Biochemist: What stands out at this site is an arginine on a strand of the target, a bacterial ferredoxin, with a cluster of phenylalanines elsewhere on the same face. The binder is a 94-residue helical minibinder. Here are the two chains.

Target, ferredoxin: MEKKTRKILRSNERCAGCGLCVLTCSFFNFGVFGMSRSFMRLERDDRTTSFVLSIDDGCKSCGECVRACAYKALRWEDEDPRSRS

Starting binder: GVEEIRRIVREFVQSPDVTPFNALDVKKELDEIAANAPEEERPRAERIAGAGTLGLILIFAPDADKALELIDALGEEAQELAREILELYEEKNS

A model of the two together, with the target as the first chain:
Amino acid sequence: MEKKTRKILRSNERCAGCGLCVLTCSFFNFGVFGMSRSFMRLERDDRTTSFVLSIDDGCKSCGECVRACAYKALRWEDEDPRSRS
Amino acid sequence: GVEEIRRIVREFVQSPDVTPFNALDVKKELDEIAANAPEEERPRAERIAGAGTLGLILIFAPDADKALELIDALGEEAQELAREILELYEEKNS
Repeated sequence: MEKKTRKILRSNERCAGCGLCVLTCSFFNFGVFGMSRSFMRLERDDRTTSFVLSIDDGCKSCGECVRACAYKALRWEDEDPRSRS
Repeated sequence: GVEEIRRIVREFVQSPDVTPFNALDVKKELDEIAANAPEEERPRAERIAGAGTLGLILIFAPDADKALELIDALGEEAQELAREILELYEEKNS
């Protein structure tokens, strides 16, 4: 049997830019509260007045960012009804 | 330093510019200041910057359970800043 790492899906259009997922990841994975010391990255897009989430390849899929997001901009792929097709 | 972090966030929440878009710029500025703090002050500066950021998060999401959980992990000094941010914002906007 092959061990799989659960995948976290990002919906930038739902993101409100709060940064809670970034800090949550920083705390649980790095023991600090540094926005640059996190597997989650959050940027502003001034051209579209929107936010962009990125997840570093080092992410261990702990799921704390999913649990932290009040806007459901982060979801488990295997729990997303639209993960097919 | 710590005093610069406290000044920046206090001034921001009392300004007319408090939006999620502008707040993200402020949060990144706080993080940069803490990261550049002298080594002996950096852990405290990072906690204070985190408190500032969590306070700004709670302005727009006052029922964010994870933010409240993270604030509990901070020291008393940092928790006081997060509380102060919300109070200042509410006073300006009440």

Structural biologist: The arginine is target Arg44, and in the starting model the binder's Asp25 forms a salt bridge with it. Everything we discuss, shapes and binding verdicts alike, is computed from models and not measured. Each round is compared with the reference, the best design so far, which for now is the starting binder.

Biochemist: Does Asn22Glu + Lys28Val + Asp31Ile + Ala67Leu make this binder a weaker binder of the target?

Structural biologist: Yes, far weaker, by prediction, so the reference stays. On helix 2 of the reference, Lys28 hydrogen-bonds to the backbone of target Leu42 and bridges target Glu43, while Asp31 hydrogen-bonds to target Ser36 and the backbone of Met35. Asn22 only grazes target Arg44, and Ala67, on helix 4, rests against target Leu20. The variant has no reliable modelled pose, so its own contacts can't be read. A likely factor is that valine and isoleucine cannot replace those polar and charged contacts, but the four replacements came together.

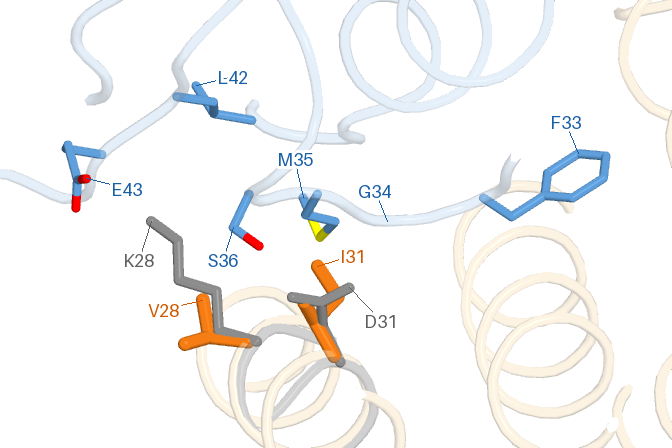
Asp31Ile and Lys28Val laid onto the earlier pose, near target Met35, Ser36, Leu42 and Glu43; old side chains are gray, new ones orange and target residues blue. Only one of the repeated predictions is pictured each time, with dashes for its possible hydrogen bonds; the discussion ignores those that don't recur across predictions.

Biochemist: Could Phe21Tyr + Ala51Gly weaken the interaction with the target?

Structural biologist: Unlikely; it is predicted to stay about the same, and the reference is kept. Phe21, on helix 2, lies against target Arg44, Asp45, Asp46, Thr49 and Phe51, and its backbone hydrogen-bonds to Arg44. Tyr21 keeps that backbone bond and the packing on Arg44, Thr49 and Phe51, and adds a hydrogen bond to Asp46. Position 51, on helix 3, has no steady target contact either way. Tyrosine preserves the aromatic ring, which may be why so little changes.

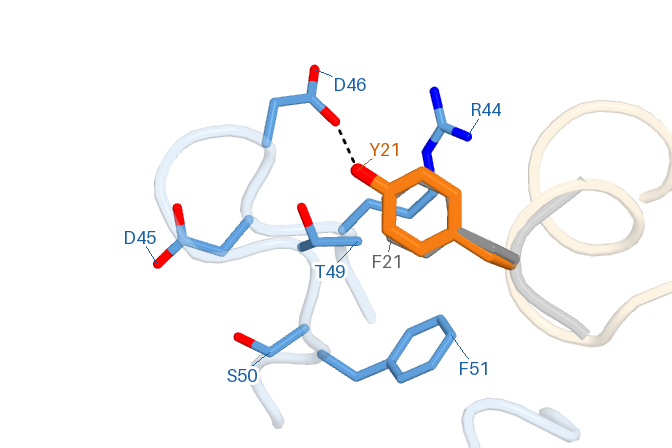
Phe21Tyr beside target Arg44, Asp46, Thr49 and Phe51.

Biochemist: Imagine a version of this binder that differs from the reference only by Lys28Arg + Ile57Val + Ala61Tyr + Ala73Met. How would its affinity for the target compare?

Structural biologist: Comparable affinity, roughly unchanged, according to the model, so none of these is carried forward. Arg28 keeps the hydrogen bond to the backbone of target Leu42 but loses the bridge to Glu43. On helix 3, Val57 still packs against target Cys18 and Leu20 and also meets Gly19 and Leu23. Tyr61, in a loop, gains contact with target Leu20 and Ala70 and a hydrogen bond to the backbone of Ala68. Met73, on helix 4, stays on target Phe27. Meanwhile the binder's Lys66 loses its contacts with target Leu20, Thr24 and Glu64. Gains and losses may simply offset.

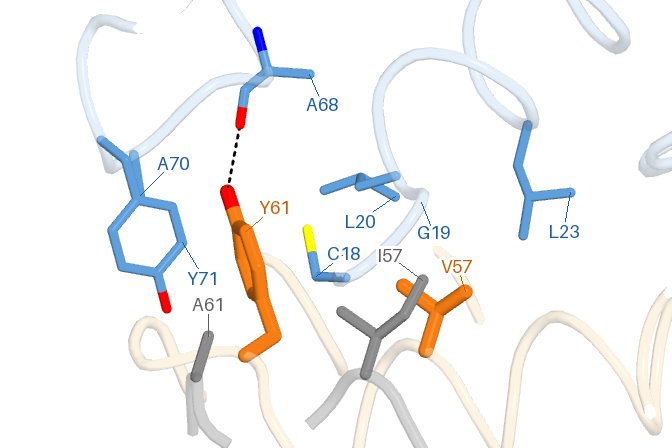
Ile57Val and Ala61Tyr near target Cys18, Leu20, Leu23, Ala68 and Ala70.

Biochemist: Does Phe21Gln + Leu24Phe + Glu46Asp + Ala67Glu make this binder a weaker binder of the target?

Structural biologist: Yes, weaker, the prediction says, and the reference stands. Gln21 retains only the backbone hydrogen bond to target Arg44. Leu24, on helix 2, touches target Leu42, Glu43, Arg44 and Phe51; Phe24 keeps just the first two. On helix 3, Glu46 bridges target Arg37, and Asp46 does not, perhaps because its side chain is shorter. Glu67 still lies on target Leu20, but the binder's Lys28 loses both its polar contacts. The blame can't be divided among the four.

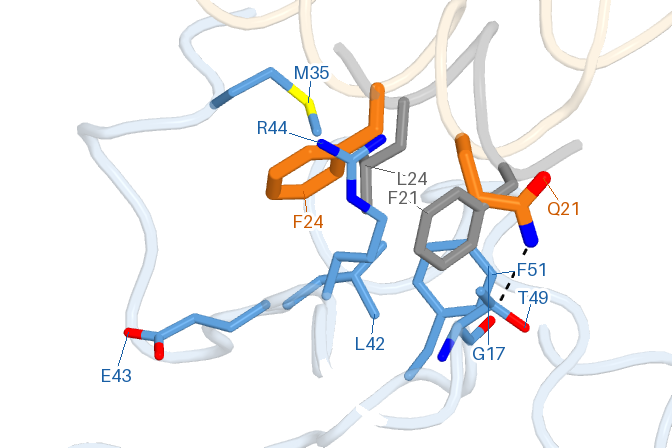
Leu24Phe and Phe21Gln near target Leu42, Glu43, Arg44 and Phe51.

Biochemist: Could Phe21Gln + Ile57Ala + Lys66Phe + Ala73Leu weaken the interaction with the target?

Structural biologist: Unlikely; it is predicted to strengthen it, and all four replacements enter the reference. Gln21 now packs on target Arg44 and Phe51 and hydrogen-bonds to the backbone of Thr49. Ala57 keeps target Leu20 but gives up Cys18. On helix 4, Lys66 had touched target Leu20, Thr24 and Ala68 and bridged Glu64; Phe66 trades that bridge for contact with Arg67. Leu73 reaches target Phe27, Phe28 and Phe33, where Ala73 met only Phe27. More nonpolar surface on helix 4 plausibly helps, though the gain belongs to the set.

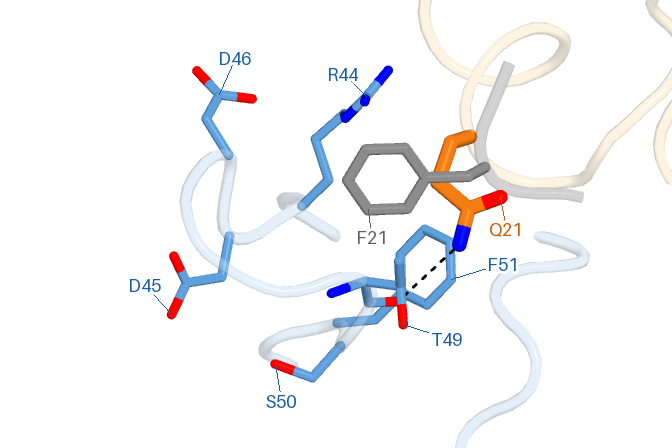
Phe21Gln beside target Arg44, Thr49 and Phe51.

Biochemist: Imagine a version of this binder that differs from the reference only by Leu24Met + Glu46His + Ala57Leu + Leu70Phe. How would its affinity for the target compare?

Structural biologist: Far lower affinity than the reference, as predicted, so nothing changes in the reference. There, Leu24 covers target Leu42, Glu43, Arg44 and Phe51, Glu46 bridges target Arg37, Ala57 sits on target Leu20, and Leu70, on helix 4, meets target Thr24. The modelling finds no trustworthy placement for the variant. Histidine lacks glutamate's negative charge for Arg37, which may contribute, but the contacts cannot single out a culprit.

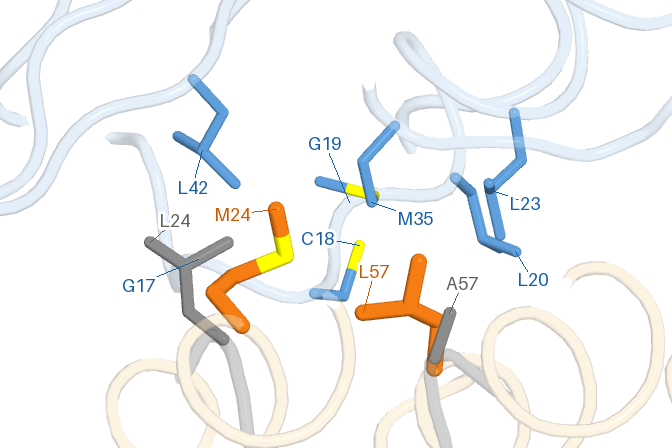
Leu24Met and Ala57Leu laid onto the earlier pose, near target Cys18, Leu20, Leu23 and Leu42.

Biochemist: Does Asp25Glu + Leu54Ala + Pro62Val + Glu69Leu make this binder a weaker binder of the target?

Structural biologist: Yes, much weaker in the prediction, and the reference is retained. Asp25 on helix 2 bridges target Arg44, and Glu69 on helix 4 bridges target Arg67. Leu54 on helix 3 packs on target Leu23 and Phe33, while Pro62, in a loop, covers target Ala70 and Tyr71. With the variant's pose uncertain, the new contacts are unknown. Leucine at 69 cannot form a salt bridge and alanine at 54 offers less nonpolar surface, so either could matter.

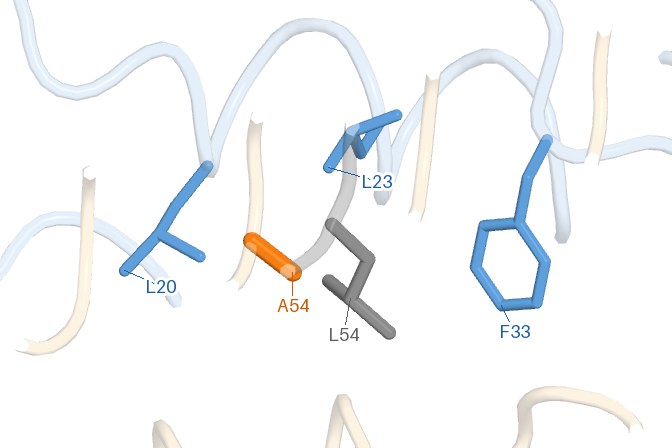
Leu54Ala near target Leu20, Leu23 and Phe33.

Biochemist: Could Gly50Asp + Ala61Val + Pro62Trp + Leu73Trp weaken the interaction with the target?

Structural biologist: Yes, it likely weakens it by a large margin, so the reference holds. Leu73 packs on target Phe27, Phe28 and Phe33, Pro62 on target Ala70 and Tyr71, and Ala61 on target Leu20; Gly50, on helix 3, merely brushes target Phe33. No dependable pose emerges for the variant. The two tryptophans may be too bulky for these spots, but they were not tried separately.

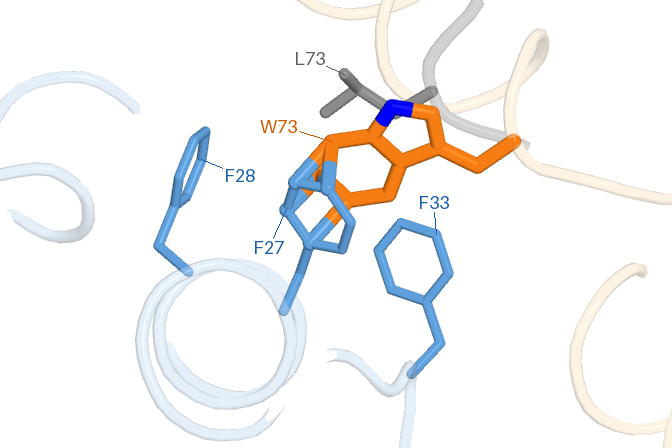
Leu73Trp near target Phe27, Phe28 and Phe33.

Biochemist: Imagine a version of this binder that differs from the reference only by Gln21Glu + Asp31Phe + Leu54Ser + Phe66Tyr. How would its affinity for the target compare?

Structural biologist: The model expects far lower affinity than the reference, which is kept. Gln21 packs on target Arg44 and Phe51 and hydrogen-bonds to the backbone of Thr49. Asp31 hydrogen-bonds to target Ser36 and to the backbones of Met35 and Ser36. Leu54 covers target Leu23 and Phe33, and Phe66 covers target Leu20, Thr24, Arg67 and Ala68. The variant's pose is too uncertain to show what replaces them. Phenylalanine at 31 cannot supply aspartate's side-chain hydrogen bonds, one probable cost among four replacements.

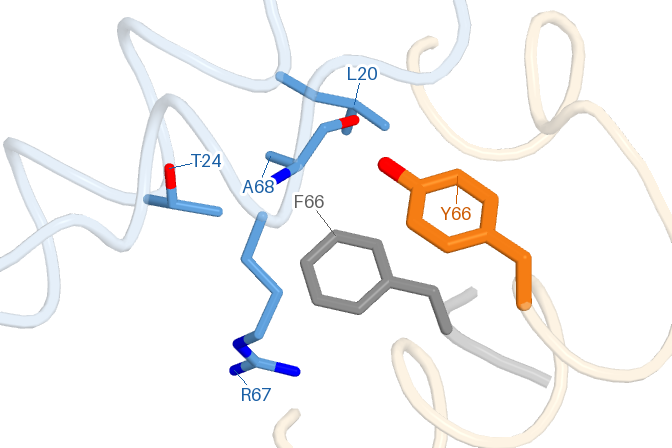
Phe66Tyr laid onto the earlier pose, near target Leu20, Thr24, Arg67 and Ala68.

Biochemist: Does Ala35Gln + Thr53Ser make this binder a weaker binder of the target?

Structural biologist: No, a stronger one, by prediction, and both replacements join the reference. Ala35, on helix 2, has no steady target contact; Gln35 hydrogen-bonds to target Ser36. On helix 3, Thr53 packs on target Leu23 and Met35, and Ser53 keeps only Leu23. The new polar contact at 35 is the likelier source of the gain, but the pair was not separated.

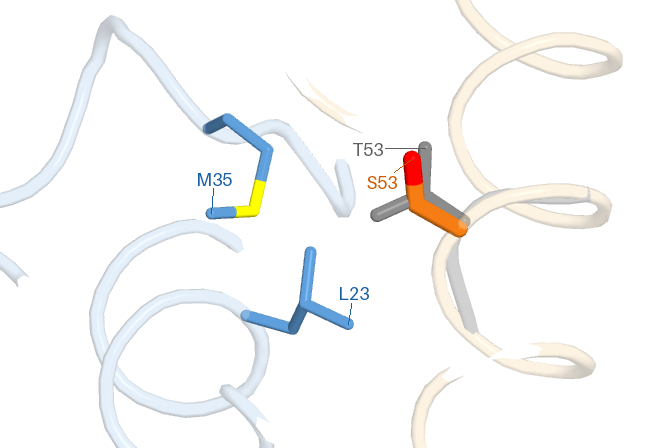
Thr53Ser near target Leu23 and Met35.

Biochemist: Could Lys27Gln + Gly50Val + Glu69Asp + Leu70Phe weaken the interaction with the target?

Structural biologist: Yes, it likely weakens it greatly, and the reference remains. Lys27, on helix 2, hydrogen-bonds to the backbone of target Cys18 and packs on Met35; Gln27 keeps only the hydrogen bond. Asp69 loses the bridge to target Arg67, possibly because it is shorter than glutamate. Yet Val50 gains target Phe33, and Phe70 adds Phe27 and Phe28 to the Thr24 and Phe33 that Leu70 already touched. Those gains don't rescue the design, and the contacts don't fully account for so large a drop.

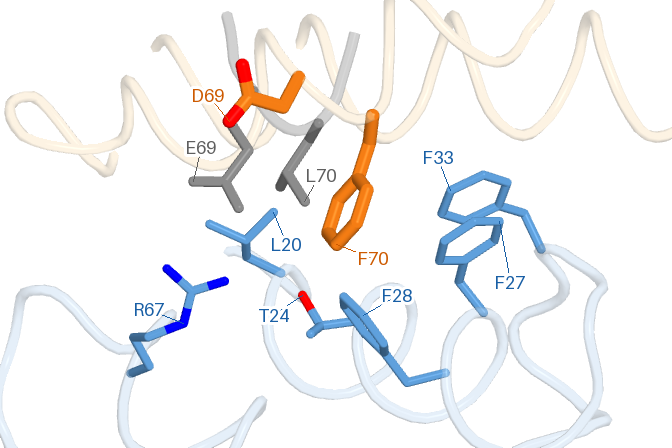
Leu70Phe and Glu69Asp near target Thr24, Phe27, Phe28, Phe33 and Arg67.

Biochemist: Imagine a version of this binder that differs from the reference only by Leu24Arg + Phe60Tyr + Glu69Phe + Leu74Ile. How would its affinity for the target compare?

Structural biologist: Far lower affinity than the reference is predicted, so the reference is unchanged. Arg24 only skims the strand that Leu24 had covered, and its positive charge probably sits poorly near target Arg44. Phe69 loses the bridge to target Arg67. By contrast, Tyr60, on helix 3, keeps its packing on target Cys18 and its backbone hydrogen bond to Tyr71, and Ile74, in a loop, still packs on target Phe33. Hydrogen bonds from the binder's Gln21 and Asp31 also disappear.

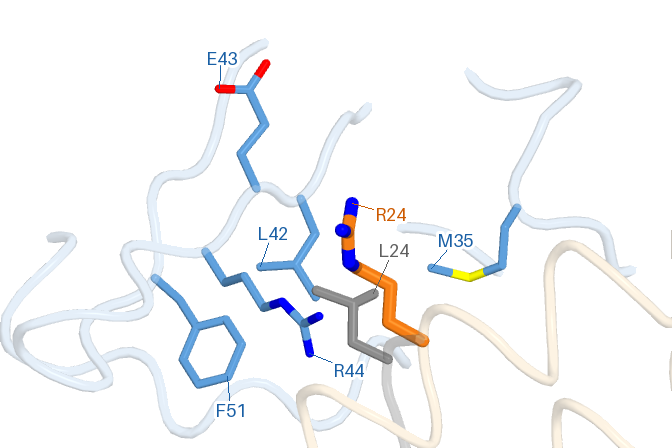
Leu24Arg near target Met35, Leu42, Glu43, Arg44 and Phe51.

Biochemist: Does Asp25His + Leu58Tyr make this binder a weaker binder of the target?

Structural biologist: Yes, weaker, the model predicts, and neither is adopted. Asp25 loses its salt bridge to target Arg44 on becoming histidine, which lacks the negative charge. Leu58, on helix 3, packs on target Leu20, but Tyr58 has no steady contact. The binder's Leu24 also loses Arg44. Both positions go quiet together, so their shares can't be told apart.

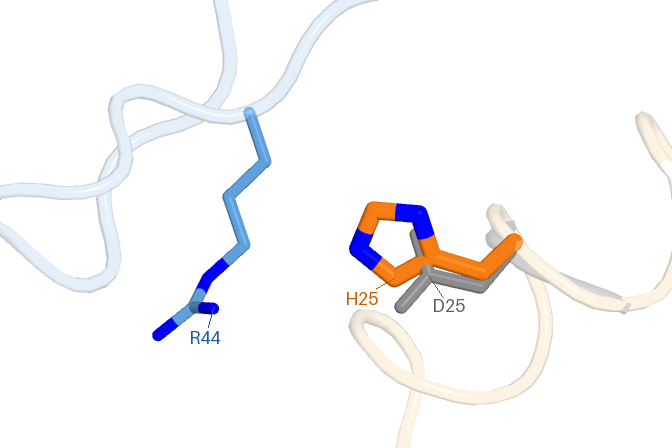
Asp25His beside target Arg44.

Biochemist: Could Gln35Glu + Ser53Ile + Pro62Val + Glu69Gln weaken the interaction with the target?

Structural biologist: Yes, it is predicted to weaken it, and the reference stays put. Glu35 loses the hydrogen bond to target Ser36. Gln69 still hydrogen-bonds to target Arg67, but being neutral it cannot form the salt bridge. Ile53 regains target Met35 alongside Leu23, and Val62 holds on to Ala70 and Tyr71. The polar losses probably outweigh the extra packing.

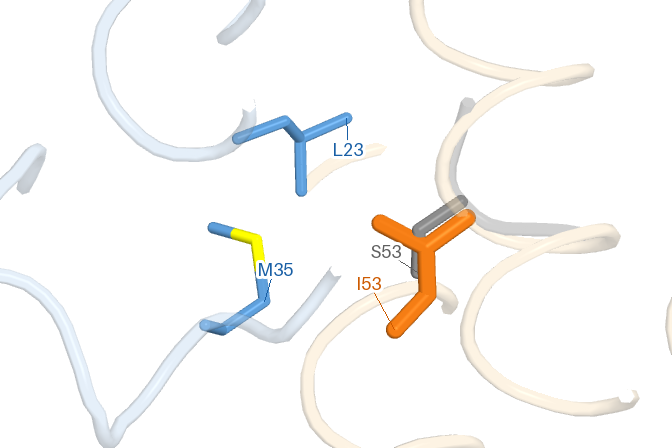
Ser53Ile near target Leu23 and Met35.

Biochemist: Imagine a version of this binder that differs from the reference only by Pro62Glu + Phe66Glu. How would its affinity for the target compare?

Structural biologist: Far lower affinity than the reference, in the prediction, and the binder settles in a different pose. The reference is kept. Glu62 gains a salt bridge to target Arg37 and a backbone-to-backbone hydrogen bond with Phe33. Glu66, however, only skims target Met35, whereas Phe66 had packed on Leu20, Thr24, Arg67 and Ala68. A charged side chain is probably a poor substitute for that ring, though Pro62 changed too.

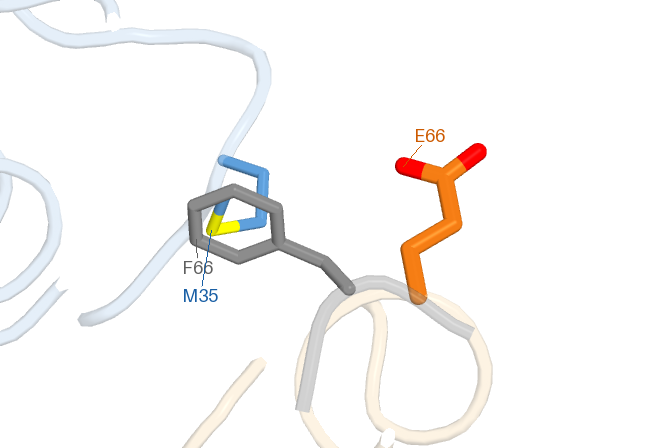
Phe66Glu near target Met35, with the old binder laid onto the new pose.

Biochemist: Does Gly52Ala + Phe60Tyr + Leu68Arg + Glu90Ala make this binder a weaker binder of the target?

Structural biologist: No, a stronger one is predicted, and all four replacements are carried forward. Only position 60 touches the target: Tyr60 keeps the backbone hydrogen bond to target Tyr71 but loses the packing on Cys18. Positions 52 on helix 3, 68 on helix 4 and 90 on helix 5 have no steady target contact before or after. A few contacts elsewhere are lost as well, so the interface does not explain the improvement.

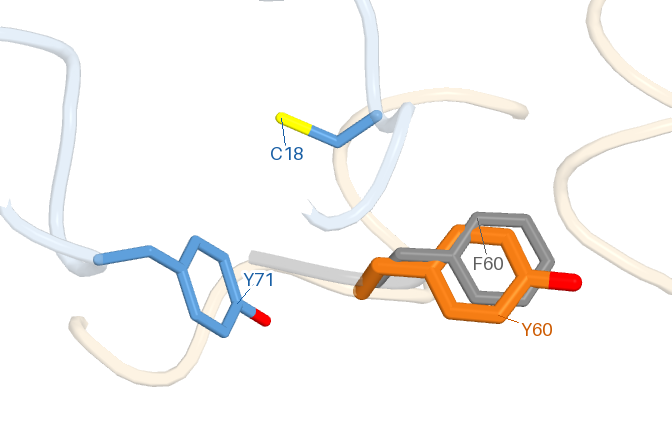
Phe60Tyr near target Cys18 and Tyr71.

Biochemist: Could Val9Ala + Leu58Arg weaken the interaction with the target?

Structural biologist: Yes, it likely weakens it, so the reference stands. Position 9, on helix 1, has no steady target contact in either version. Leu58 packs on target Leu20, and Arg58 does not; a charged side chain probably suits that nonpolar neighbor badly. The binder's Leu73 also loses target Phe28 and Phe33, and Leu70 loses Thr24.

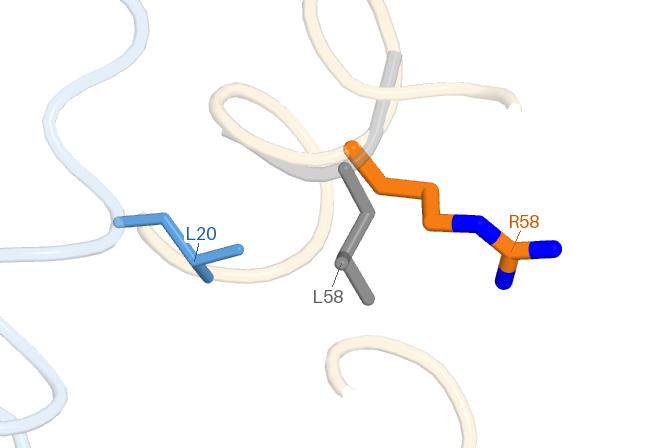
Leu58Arg near target Leu20.

Biochemist: Imagine a version of this binder that differs from the reference only by Ala67Tyr + Asp72Arg. How would its affinity for the target compare?

Structural biologist: Lower affinity than the reference, by prediction, and neither is kept. Ala67 has no steady contact in the current reference, while Tyr67 packs on target Leu20 and Ala68 and hydrogen-bonds to the backbone of Ala68. Position 72, also on helix 4, touches nothing either way. The model even restores the bridge between the binder's Glu46 and target Arg37. The contacts improve while the verdict worsens, and they don't tell us why.

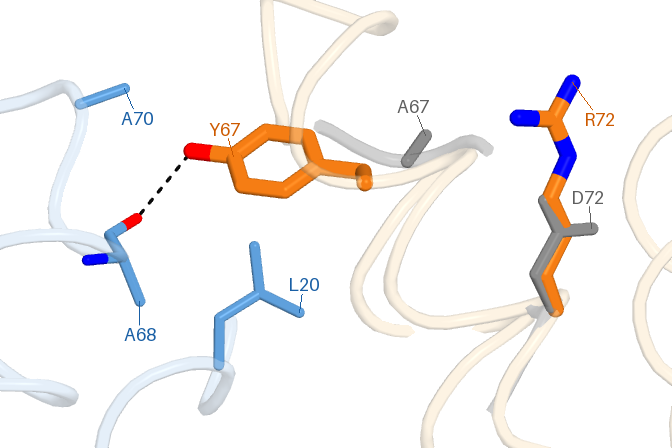
Ala67Tyr and Asp72Arg near target Leu20, Ala68 and Ala70.

Biochemist: Which design finishes best, then?

Structural biologist: The one that took in Gly52Ala + Phe60Tyr + Leu68Arg + Glu90Ala, on top of the two earlier sets of gains. It is predicted to bind far better than the starting binder.

Final binder: GVEEIRRIVREFVQSPDVTPQNALDVKKELDEIAQNAPEEERPRAERIAGAASLGLALIYAPDADFARELIDLLGEEAQELAREILELYAEKNS

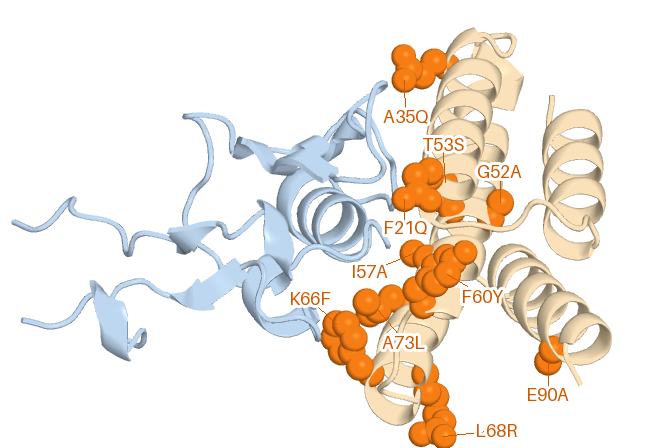
The whole final complex, with the target pale blue, the binder pale orange and the side chains that differ from the start shown as orange spheres.

Biochemist: So what does this target want from a binder?

Structural biologist: The predictions favor a polar and charged helix 2 around one leucine. Asp25 faces target Arg44, and both Glu and His there fell in losing sets. Lys28 serves Glu43 and the backbone of Leu42; Arg was tolerated, while Val came in a losing set. Asp31 and Gln35 reach Ser36, and the greasy replacements at 31 and Glu at 35 all sat in weaker designs. Leu24 covers the strand, and Phe, Met and Arg each came with a loss. Position 21 is more forgiving, since Phe, Tyr and Gln all appear in workable designs.

Helices 3 and 4 call for nonpolar side chains of the right size. Leu54 and Leu58 pack on target Leu23, Phe33 and Leu20, and no substitute tried at either did well. Phe66 and Leu73 arrived in a winning set, whereas Tyr or Glu at 66 and Trp at 73 came with large losses. Glu69 is best kept for Arg67, as Asp, Gln, Leu and Phe all came in weaker designs.

What to avoid, then, is losing charge opposite the target's arginines, putting charge against Leu20, and adding bulk just to gain contacts: Phe70 and Tyr67 touched more of the target in designs predicted to bind less well. Most replacements were tested in groups, so these are leanings and not proofs for single positions.